Q: What is the target, and where does the binder sit on it?

A: It is a Bacteroidota protein containing a DNA mimic protein DMP19 C-terminal domain. The site is mostly helical, with a lysine-rich stretch, an acidic stretch and exposed hydrophobic side chains. The structures and binding effects here, however plausible, are computed rather than measured.

Q: Here is the target: MINQTRISSSMKISKPIILFFILMNIFSFLNCTTKNQHKIGTYKEVKNTLKESKQPEKTPVGDIEELEGEVNNGGFNQYFFNSSGQNCFATLKLLKEKKKYKTAKLLEEAINLINPNHLSEEELIKKIRNREVEELDDDTISEKLNKLDELFYKNPDGI

And here is the starting minibinder, 64 residues long: MKRSDFKTLDEYREAALEEWARLYDKYYDLKHSGSEEDRKEGKKLHREGNKVLREAYKPSPEEE

Predicted complex (target, then binder):
């Protein structure tokens, strides 16, 4: 006489638990891979902008996605350290045109922090392009920029 | 690090970029911490790396 072994209840409970652990491991793996790709992309961008000692001057172009990407990646410090900062006034204008006033205020305050001597827009853009914004190395200015980063991370205008 | 520690300007600049990347990696991990103290430390390390890069990539007579 052969009795059918009842395994269905144990297997049902085990299947949901096993799936949960598999999904957690896949999510961890994907997150780690995403971090590495983000670092590689940021490294290449920094390296490319640093290799160009003589870039042709270009008219600044407003770019909200660039602002978001740079600030979320490395804060306003990175935004002004990289060539993205050349666009800061054009992007400020674009933010106001699209009625993103809270974000515009954060960017405007950040621009004022790195421009304590009130250089003209052209002079500041040249300073940014040449990586001459030494205000980014100042601990007091950088701490104030860090506070603006925290407000920016909250995405007050949904950009 | 100093320019004089390296044979060529390119080697110096590559080392500076590697140091930047090392500090950026630490910053990236710290900025995803739940601790305000860790986020502040991370921002400091990121700033140090940026300073290293800016010094290494200042215009140089060697670039002629």
């Amino acid at each position: 006489m052969i009795n059918q072994t009842r395994i269905s209840s144990s297997m049902k409970i085990s299947k949901p638990i096993i799936l949960f652990f598999i999904l957690m491991n896949i999510f961890s793996f994907l997150n780690c891979t995403t971090k590495n790709q983000h670092k590689i992309g940021t490294y290449k961008e920094v390296k490319n902008t640093l290799k160009e000692s003589k870039q042709p001057e270009k008219t600044p172009v407003g770019d909200i996605e660039e602002l978001e990407g740079e600030v979320n990646n490395g804060g306003f410090n990175q935004y002004f350290f990289n060539s993205s900062g050349q666009n800061c006034f054009a992007t400020l204008k674009l933010l106001k045109e699209k009625k993103k006033y809270k974000t515009a205020k954060l960017l405007e305050e950040a621009i004022n922090l790195i421009n304590p001597n009130h250089l003209s827009e052209e002079e500041l853009i040249k300073k940014i392009r040449n990586r001459e914004v030494e205000e980014l190395d100042d601990d007091t200015i950088s701490e104030k920029l860090n506070k603006l980063d925290e407000l920016f991370y909250k995405n007050p205008d949904g950009i | 690090m100093k320019r004089s520690d390296f044979k060529t300007l390119d080697e110096y600049r590559e080392a500076a970029l590697e140091e930047w990347a090392r500090l950026y990696d630490k910053y990236y991990d710290l900025k995803h911490s739940g601790s305000e103290e860790d986020r502040k430390e991370g921002k400091k390390l990121h700033r140090e790396g940026n300073k290293v890069l800016r010094e290494a990539y200042k215009p140089s007579p060697e670039e002629e």

How do they meet?

A: The binder's first helix lies along target Lys35 to Lys47 and reaches Asn73 and Gly74. Its second helix faces target Phe81 and acidic residues from Glu134 to Asp149. Each design makes substitutions in the running best, initially this starting binder, and is compared with it.

Q: Should the combination of tyrosine 24 to glutamine, aspartate 29 to glutamine and lysine 43 to methionine be avoided?

A: Yes, predicted binding drops. Binder Tyr24 hydrogen-bonds to target Asn73, while Asp29 and Lys43 form salt bridges with target Lys35 and Asp149. Removing both charges may contribute, but the design cannot be placed reliably, and no substitution is isolated.

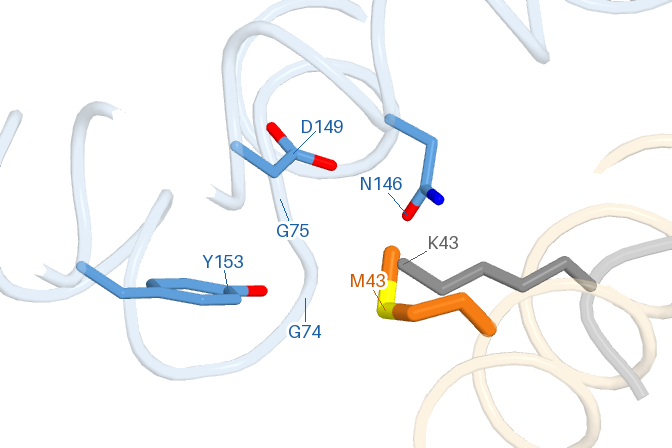
Lysine 43 to methionine, old side chain gray and new orange, with target Asn146, Asp149 and Tyr153 in blue. The close-ups each come from a single predicted structure, whose polar contacts are dashed; only those that persist from model to model count as bonds in the text.

Q: Would you expect leucine 17 to arginine, aspartate 29 to leucine and lysine 43 to glutamine to loosen the binder's hold?

A: Yes, the modelled hold loosens, leaving the new contacts uncertain. The same two charges disappear, and arginine may be repelled where binder Leu17 rested against target Tyr43 and the positive Lys47.

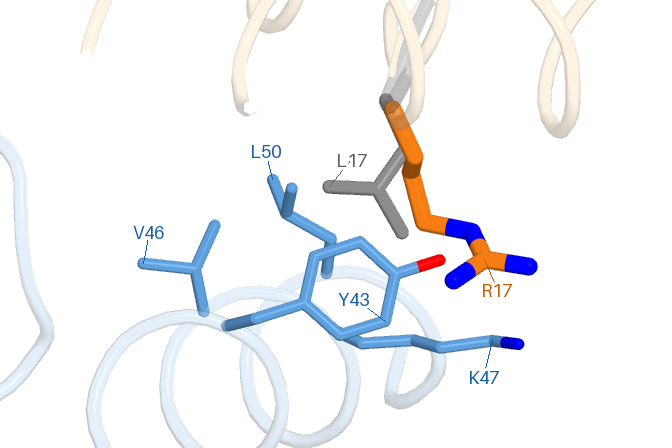
Leucine 17 to arginine, overlaid on the earlier pose, with target Tyr43 and Lys47.

Q: Does the arginine 47 to isoleucine design bind more tightly than the running best?

A: No, predicted binding is weaker, with no dependable pose. Binder Arg47 pairs with target Asp139 and touches Ser142. That polar patch probably suits a branched hydrocarbon poorly.

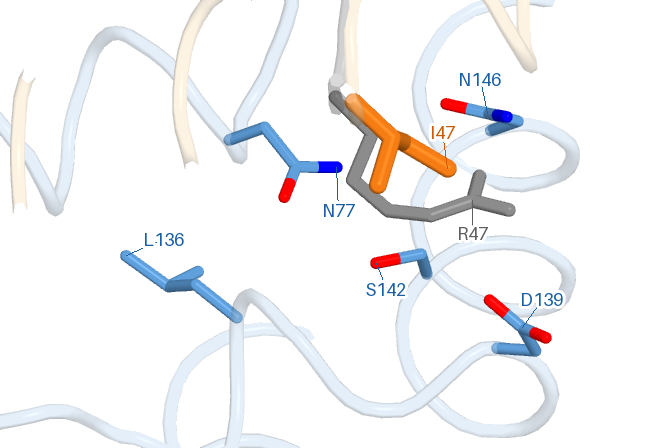
Arginine 47 to isoleucine, with target Asp139, Ser142 and Asn146.

Q: If we change lysine 31 to serine, arginine 54 to glutamine and tyrosine 57 to methionine, do we lose affinity?

A: Yes, computed affinity falls. Binder Lys31 hydrogen-bonds to the target's Asn73 backbone, Arg54 bridges to target Glu134 and Asp137, and Tyr57 touches target Leu50. Losing the salt bridges is one possible cause, though the new arrangement is unresolved.

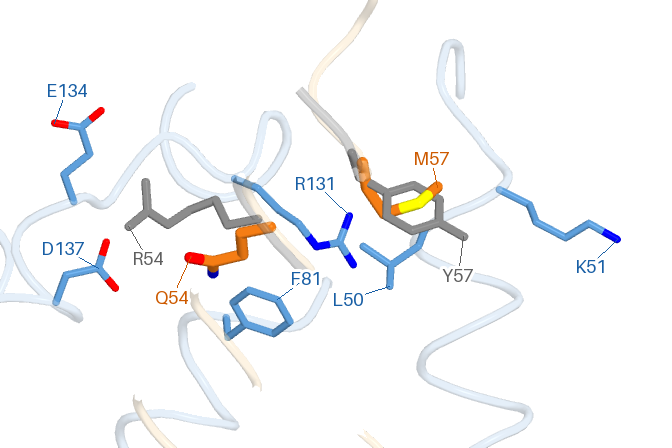
Arginine 54 to glutamine and tyrosine 57 to methionine, overlaid on the earlier pose, with target Leu50, Glu134 and Asp137.

Q: Good or bad for binding: arginine 54 to aspartate?

A: Bad, by prediction. No trustworthy pose emerges, but the substitution reverses a charge facing target Glu134 and Asp137, presumably turning attraction into repulsion.

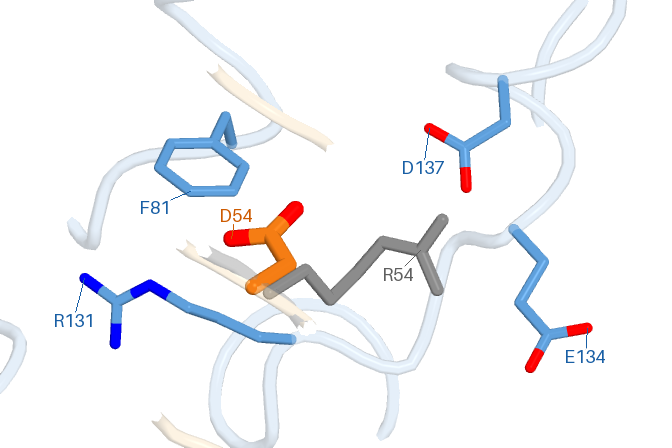
Arginine 54 to aspartate, overlaid on the earlier pose, with target Glu134 and Asp137.

Q: Should lysine 51 to histidine be avoided?

A: Not necessarily; it is predicted to be about neutral. Binder Lys51 lies against target Asp137, and histidine keeps that contact while adding a hydrogen bond. The extra bond brings no clear gain, so the starting design remains the running best.

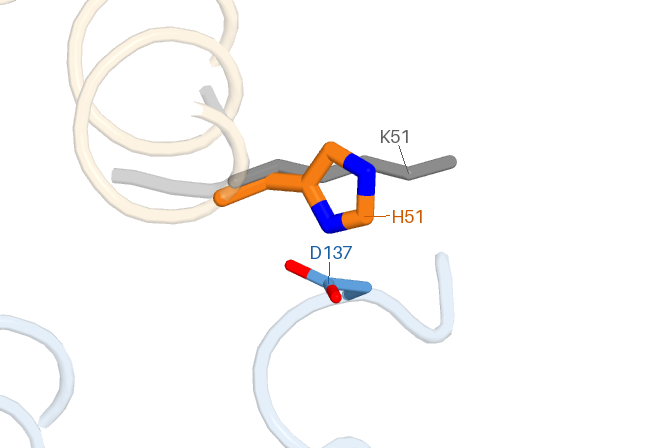
Lysine 51 to histidine, with target Asp137.

Q: Would you expect tyrosine 27 to glutamine, asparagine 50 to isoleucine and lysine 58 to tyrosine to loosen the hold?

A: Yes, it is expected to loosen. Binder Tyr27 engages target Asn73 and Gly74, Asn50 meets target Phe81, and the loop residue Lys58 only grazes target Glu134. Without a reliable placement, the contacts cannot say which substitution is responsible.

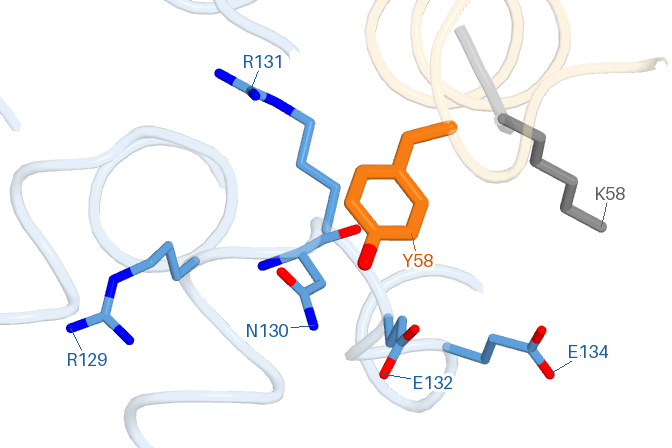
Lysine 58 to tyrosine, overlaid on the earlier pose, with target Arg131, Glu132 and Glu134.

Q: Does arginine 54 to asparagine give tighter binding than the running best?

A: No, computed binding is weaker, and the pose is uncertain. Asparagine is neutral, so repulsion alone cannot explain the losses at this position. Target Glu134 and Asp137 seem to favor arginine's positive charge and reach.

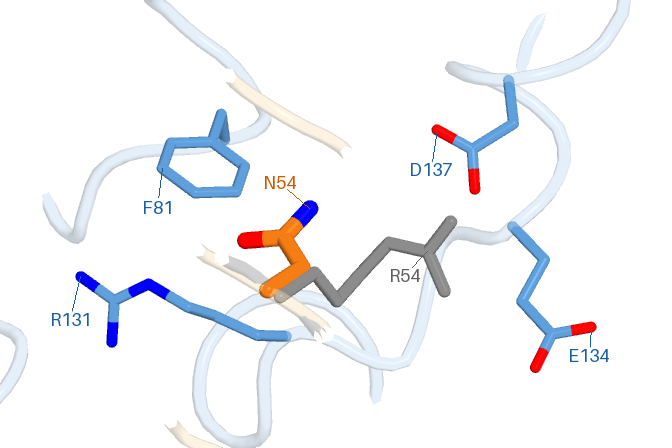
Arginine 54 to asparagine, overlaid on the earlier pose, with target Glu134 and Asp137.

Q: If we change asparagine 50 to leucine, do we lose affinity?

A: No, we gain a great deal of predicted affinity. In the second helix, binder Asn50 touched only target Phe81, whereas leucine nestles against Asn77, Gln78 and Phe81. A nonpolar side chain probably fills the space beside the aromatic ring better. Elsewhere, binder Tyr24 gains a hydrogen bond to target Thr42, while binder Asp25 loses its salt bridge to target Lys35. This becomes the running best.

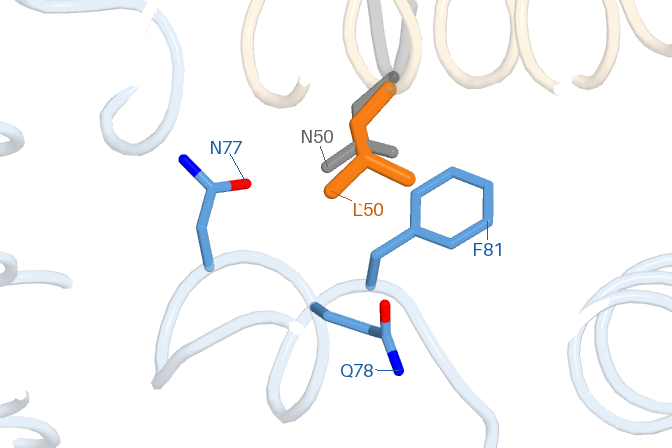
Asparagine 50 to leucine, with target Asn77, Gln78 and Phe81.

Q: Good or bad for binding: lysine 31 to arginine?

A: Bad, as modelled. Both side chains hydrogen-bond to the backbone of target Asn72 and Asn73, so the contacts do not explain the difference.

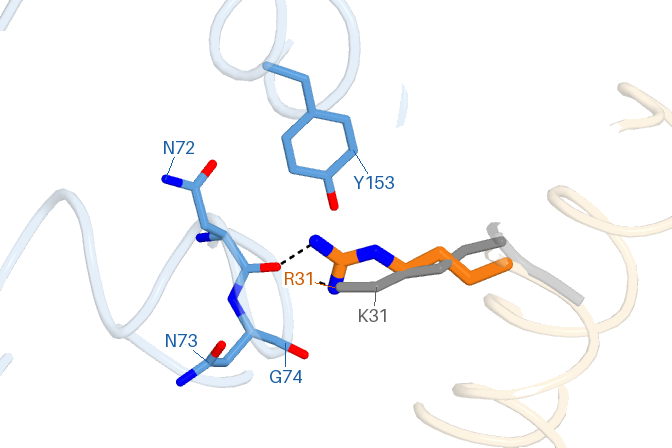
Lysine 31 to arginine, with target Asn72 and Asn73.

Q: Should tyrosine 27 to valine be avoided?

A: Yes, predicted binding drops sharply. From the first helix, binder Tyr27 hydrogen-bonds to the target's Asn73 backbone and covers Gly74. Valine makes no lasting contact, probably because it is too short, and it has no hydroxyl to offer. Binder Lys43 also loses its hydrogen bond to target Tyr153.

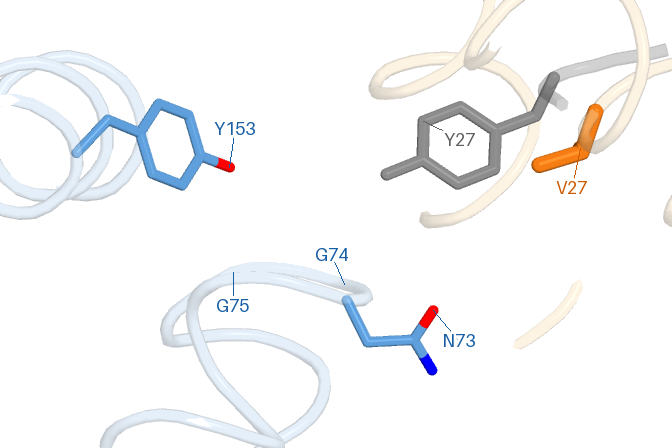
Tyrosine 27 to valine, with target Asn73, Gly74 and Tyr153.

Q: Would you expect lysine 31 to tyrosine to loosen the hold?

A: Yes, the computed hold loosens. Tyrosine hydrogen-bonds to target Glu150 and leans on Tyr153, giving up the backbone bonds to target Asn72 and Asn73. Binder Tyr57 also lets go of target Arg131. The new contacts apparently do not repay those losses.

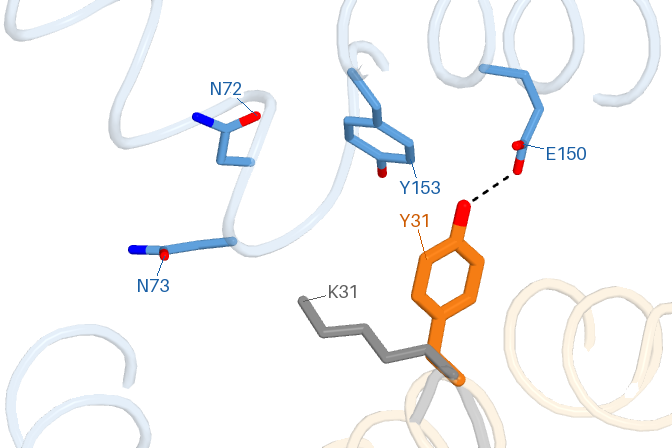
Lysine 31 to tyrosine, with target Asn72, Asn73, Glu150 and Tyr153.

Q: With leucine 17 to tyrosine, leucine 50 to asparagine and tyrosine 57 to tryptophan, does the design bind more tightly than the running best?

A: No, predicted binding is weaker. The binder shifts, with Tyr17 against target Gly41, Thr42, Tyr43 and Val46, and Trp57 against target Tyr43, Leu50 and Lys51. Binder Asn50 keeps only target Phe81. Undoing the helpful leucine likely contributes, though the larger rings may too.

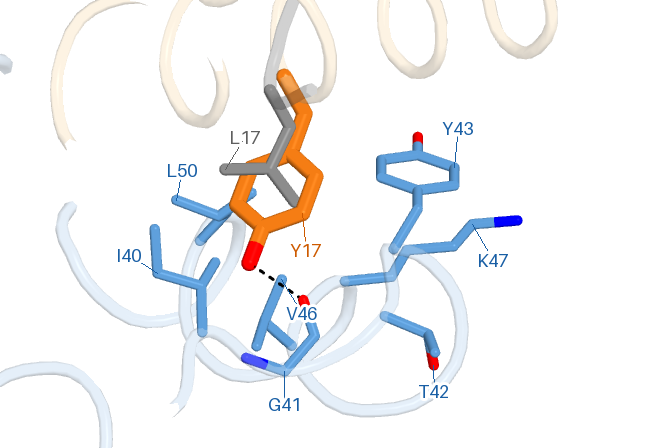
Leucine 17 to tyrosine, with target Gly41, Thr42, Tyr43 and Val46.

Q: If we change aspartate 10 to tyrosine, lysine 31 to arginine and tyrosine 57 to methionine, do we lose affinity?

A: No, modelled affinity rises. Binder Asp10 had no stable contact, but tyrosine reaches target Leu50 and Lys51. Binder Met57 keeps target Leu50 and Arg131 and adds Val46 and Thr49, while binder Arg31 bonds to the target's Asn72 backbone. Since that arginine was unfavorable alone, fuller packing around target Leu50 plausibly explains the gain, though no single substitution can be credited. All three carry forward.

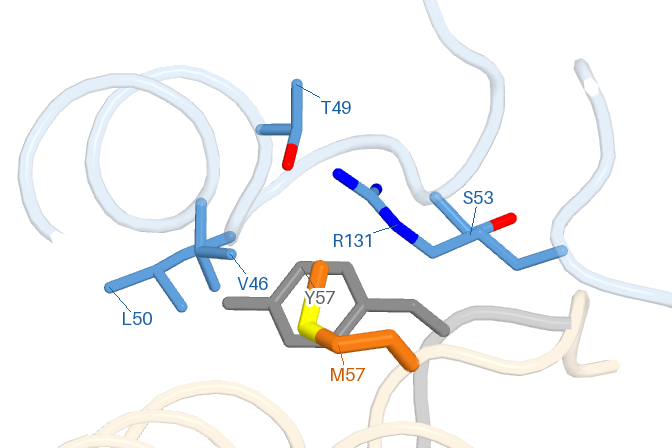
Tyrosine 57 to methionine, with target Val46, Thr49, Leu50 and Arg131.

Q: Good or bad for binding: tyrosine 24 to leucine?

A: Very bad, by prediction. Binder Tyr24 lies against target His38 and Lys39 and hydrogen-bonds to the backbone of His38 and Asn73. Leucine retains only the Lys39 contact, and binder Asp29 loses its salt bridge to target Lys35. The ring and hydroxyl appear to link two parts of the site.

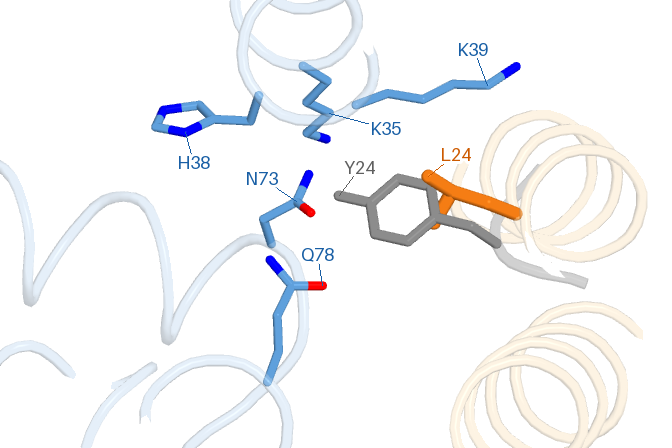
Tyrosine 24 to leucine, with target His38, Lys39 and Asn73.

Q: Should the combination of leucine 17 to tyrosine, tryptophan 20 to phenylalanine and histidine 46 to glycine be avoided?

A: Yes, computed binding falls steeply, with no convincing pose. Binder Leu17 and Trp20 cover the target helix around Tyr43, and binder His46 touches target Gly74 and hydrogen-bonds to Gln78. Glycine removes that side chain and may destabilize the second helix, but the effects cannot be separated.

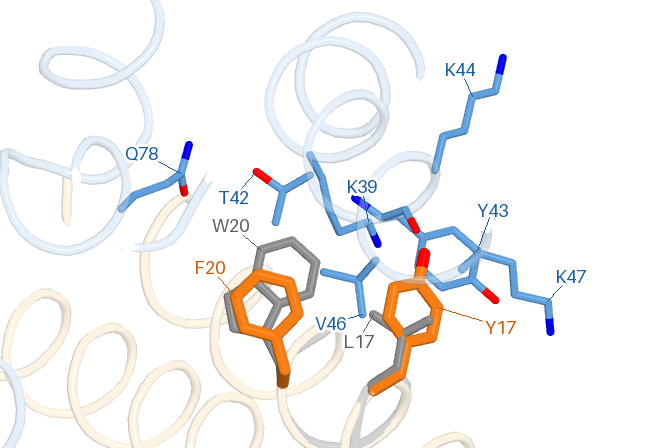
Leucine 17 to tyrosine and tryptophan 20 to phenylalanine, overlaid on the earlier pose, with target Thr42, Tyr43 and Val46.

Q: Would you expect alanine 21 to lysine, aspartate 25 to asparagine and histidine 46 to glycine to loosen the hold?

A: Yes, the predicted hold loosens greatly, and the placement is unreliable. Binder Ala21 brushes target Lys39 and Tyr43, and binder Asp25 pairs with that lysine. Adding a positive charge while removing a negative one could repel it, and the contacts of binder His46 are again forfeited.

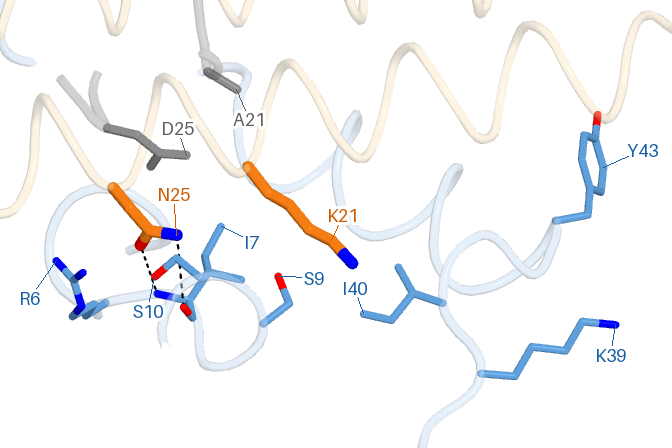
Aspartate 25 to asparagine and alanine 21 to lysine, with target Lys39, Ile40 and Tyr43.

Q: With serine 4 to glutamate, glutamate 41 to leucine and arginine 47 to asparagine, is binding tighter than for the running best?

A: Yes, it is predicted to be tighter. Binder Arg47 by now only touches target Ser142, whereas asparagine meets target Asn77 and hydrogen-bonds to Asn146. A compact polar group may suit this patch, although binder Glu48 now sits near the like-charged target Asp139. Binder positions 4 and 41 make no persistent contact before or after, yet could contribute indirectly. All three substitutions are kept.

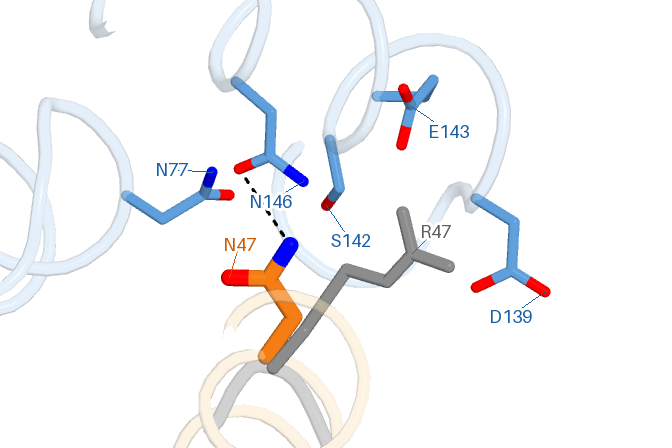
Arginine 47 to asparagine, with target Asn77, Ser142 and Asn146.

Q: Which design is best overall?

A: That one, with this sequence: MKREDFKTLYEYREAALEEWARLYDKYYDLRHSGSEEDRKLGKKLHNEGLKVLREAMKPSPEEE

It differs from the start by Glu4, Tyr10, Arg31, Leu41, Asn47, Leu50 and Met57. It is predicted to bind far better, and its interface is modelled with confidence.

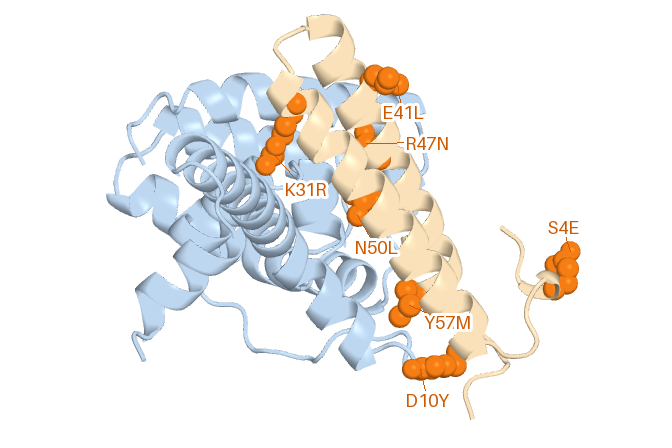
The final complex, target pale blue and binder pale orange, with side chains that differ from the start as orange spheres.

Q: What does this target want from a binder?

A: The predictions favor leucine at binder position 50, against target Asn77, Gln78 and Phe81. They favor tyrosines at 24 and 27, bonding to the target backbone at His38 and Asn73, and arginine at 54, facing target Glu134 and Asp137. Single substitutions support each of these.

Combined substitutions suggest, less firmly, Tyr10 and Met57 around target Leu50 and a polar residue at binder position 47. They also support keeping binder Leu17, Trp20 and His46 for packing, Asp25 and Asp29 opposite the target's lysines, and Lys43 opposite target Asp149.

On the binder, the predictions disfavor smaller aliphatic residues at 24 and 27, short neutral or acidic ones at 54, isoleucine at 47 and tyrosine at 31. Arginine at 31 survives only in combination and is not favored by itself.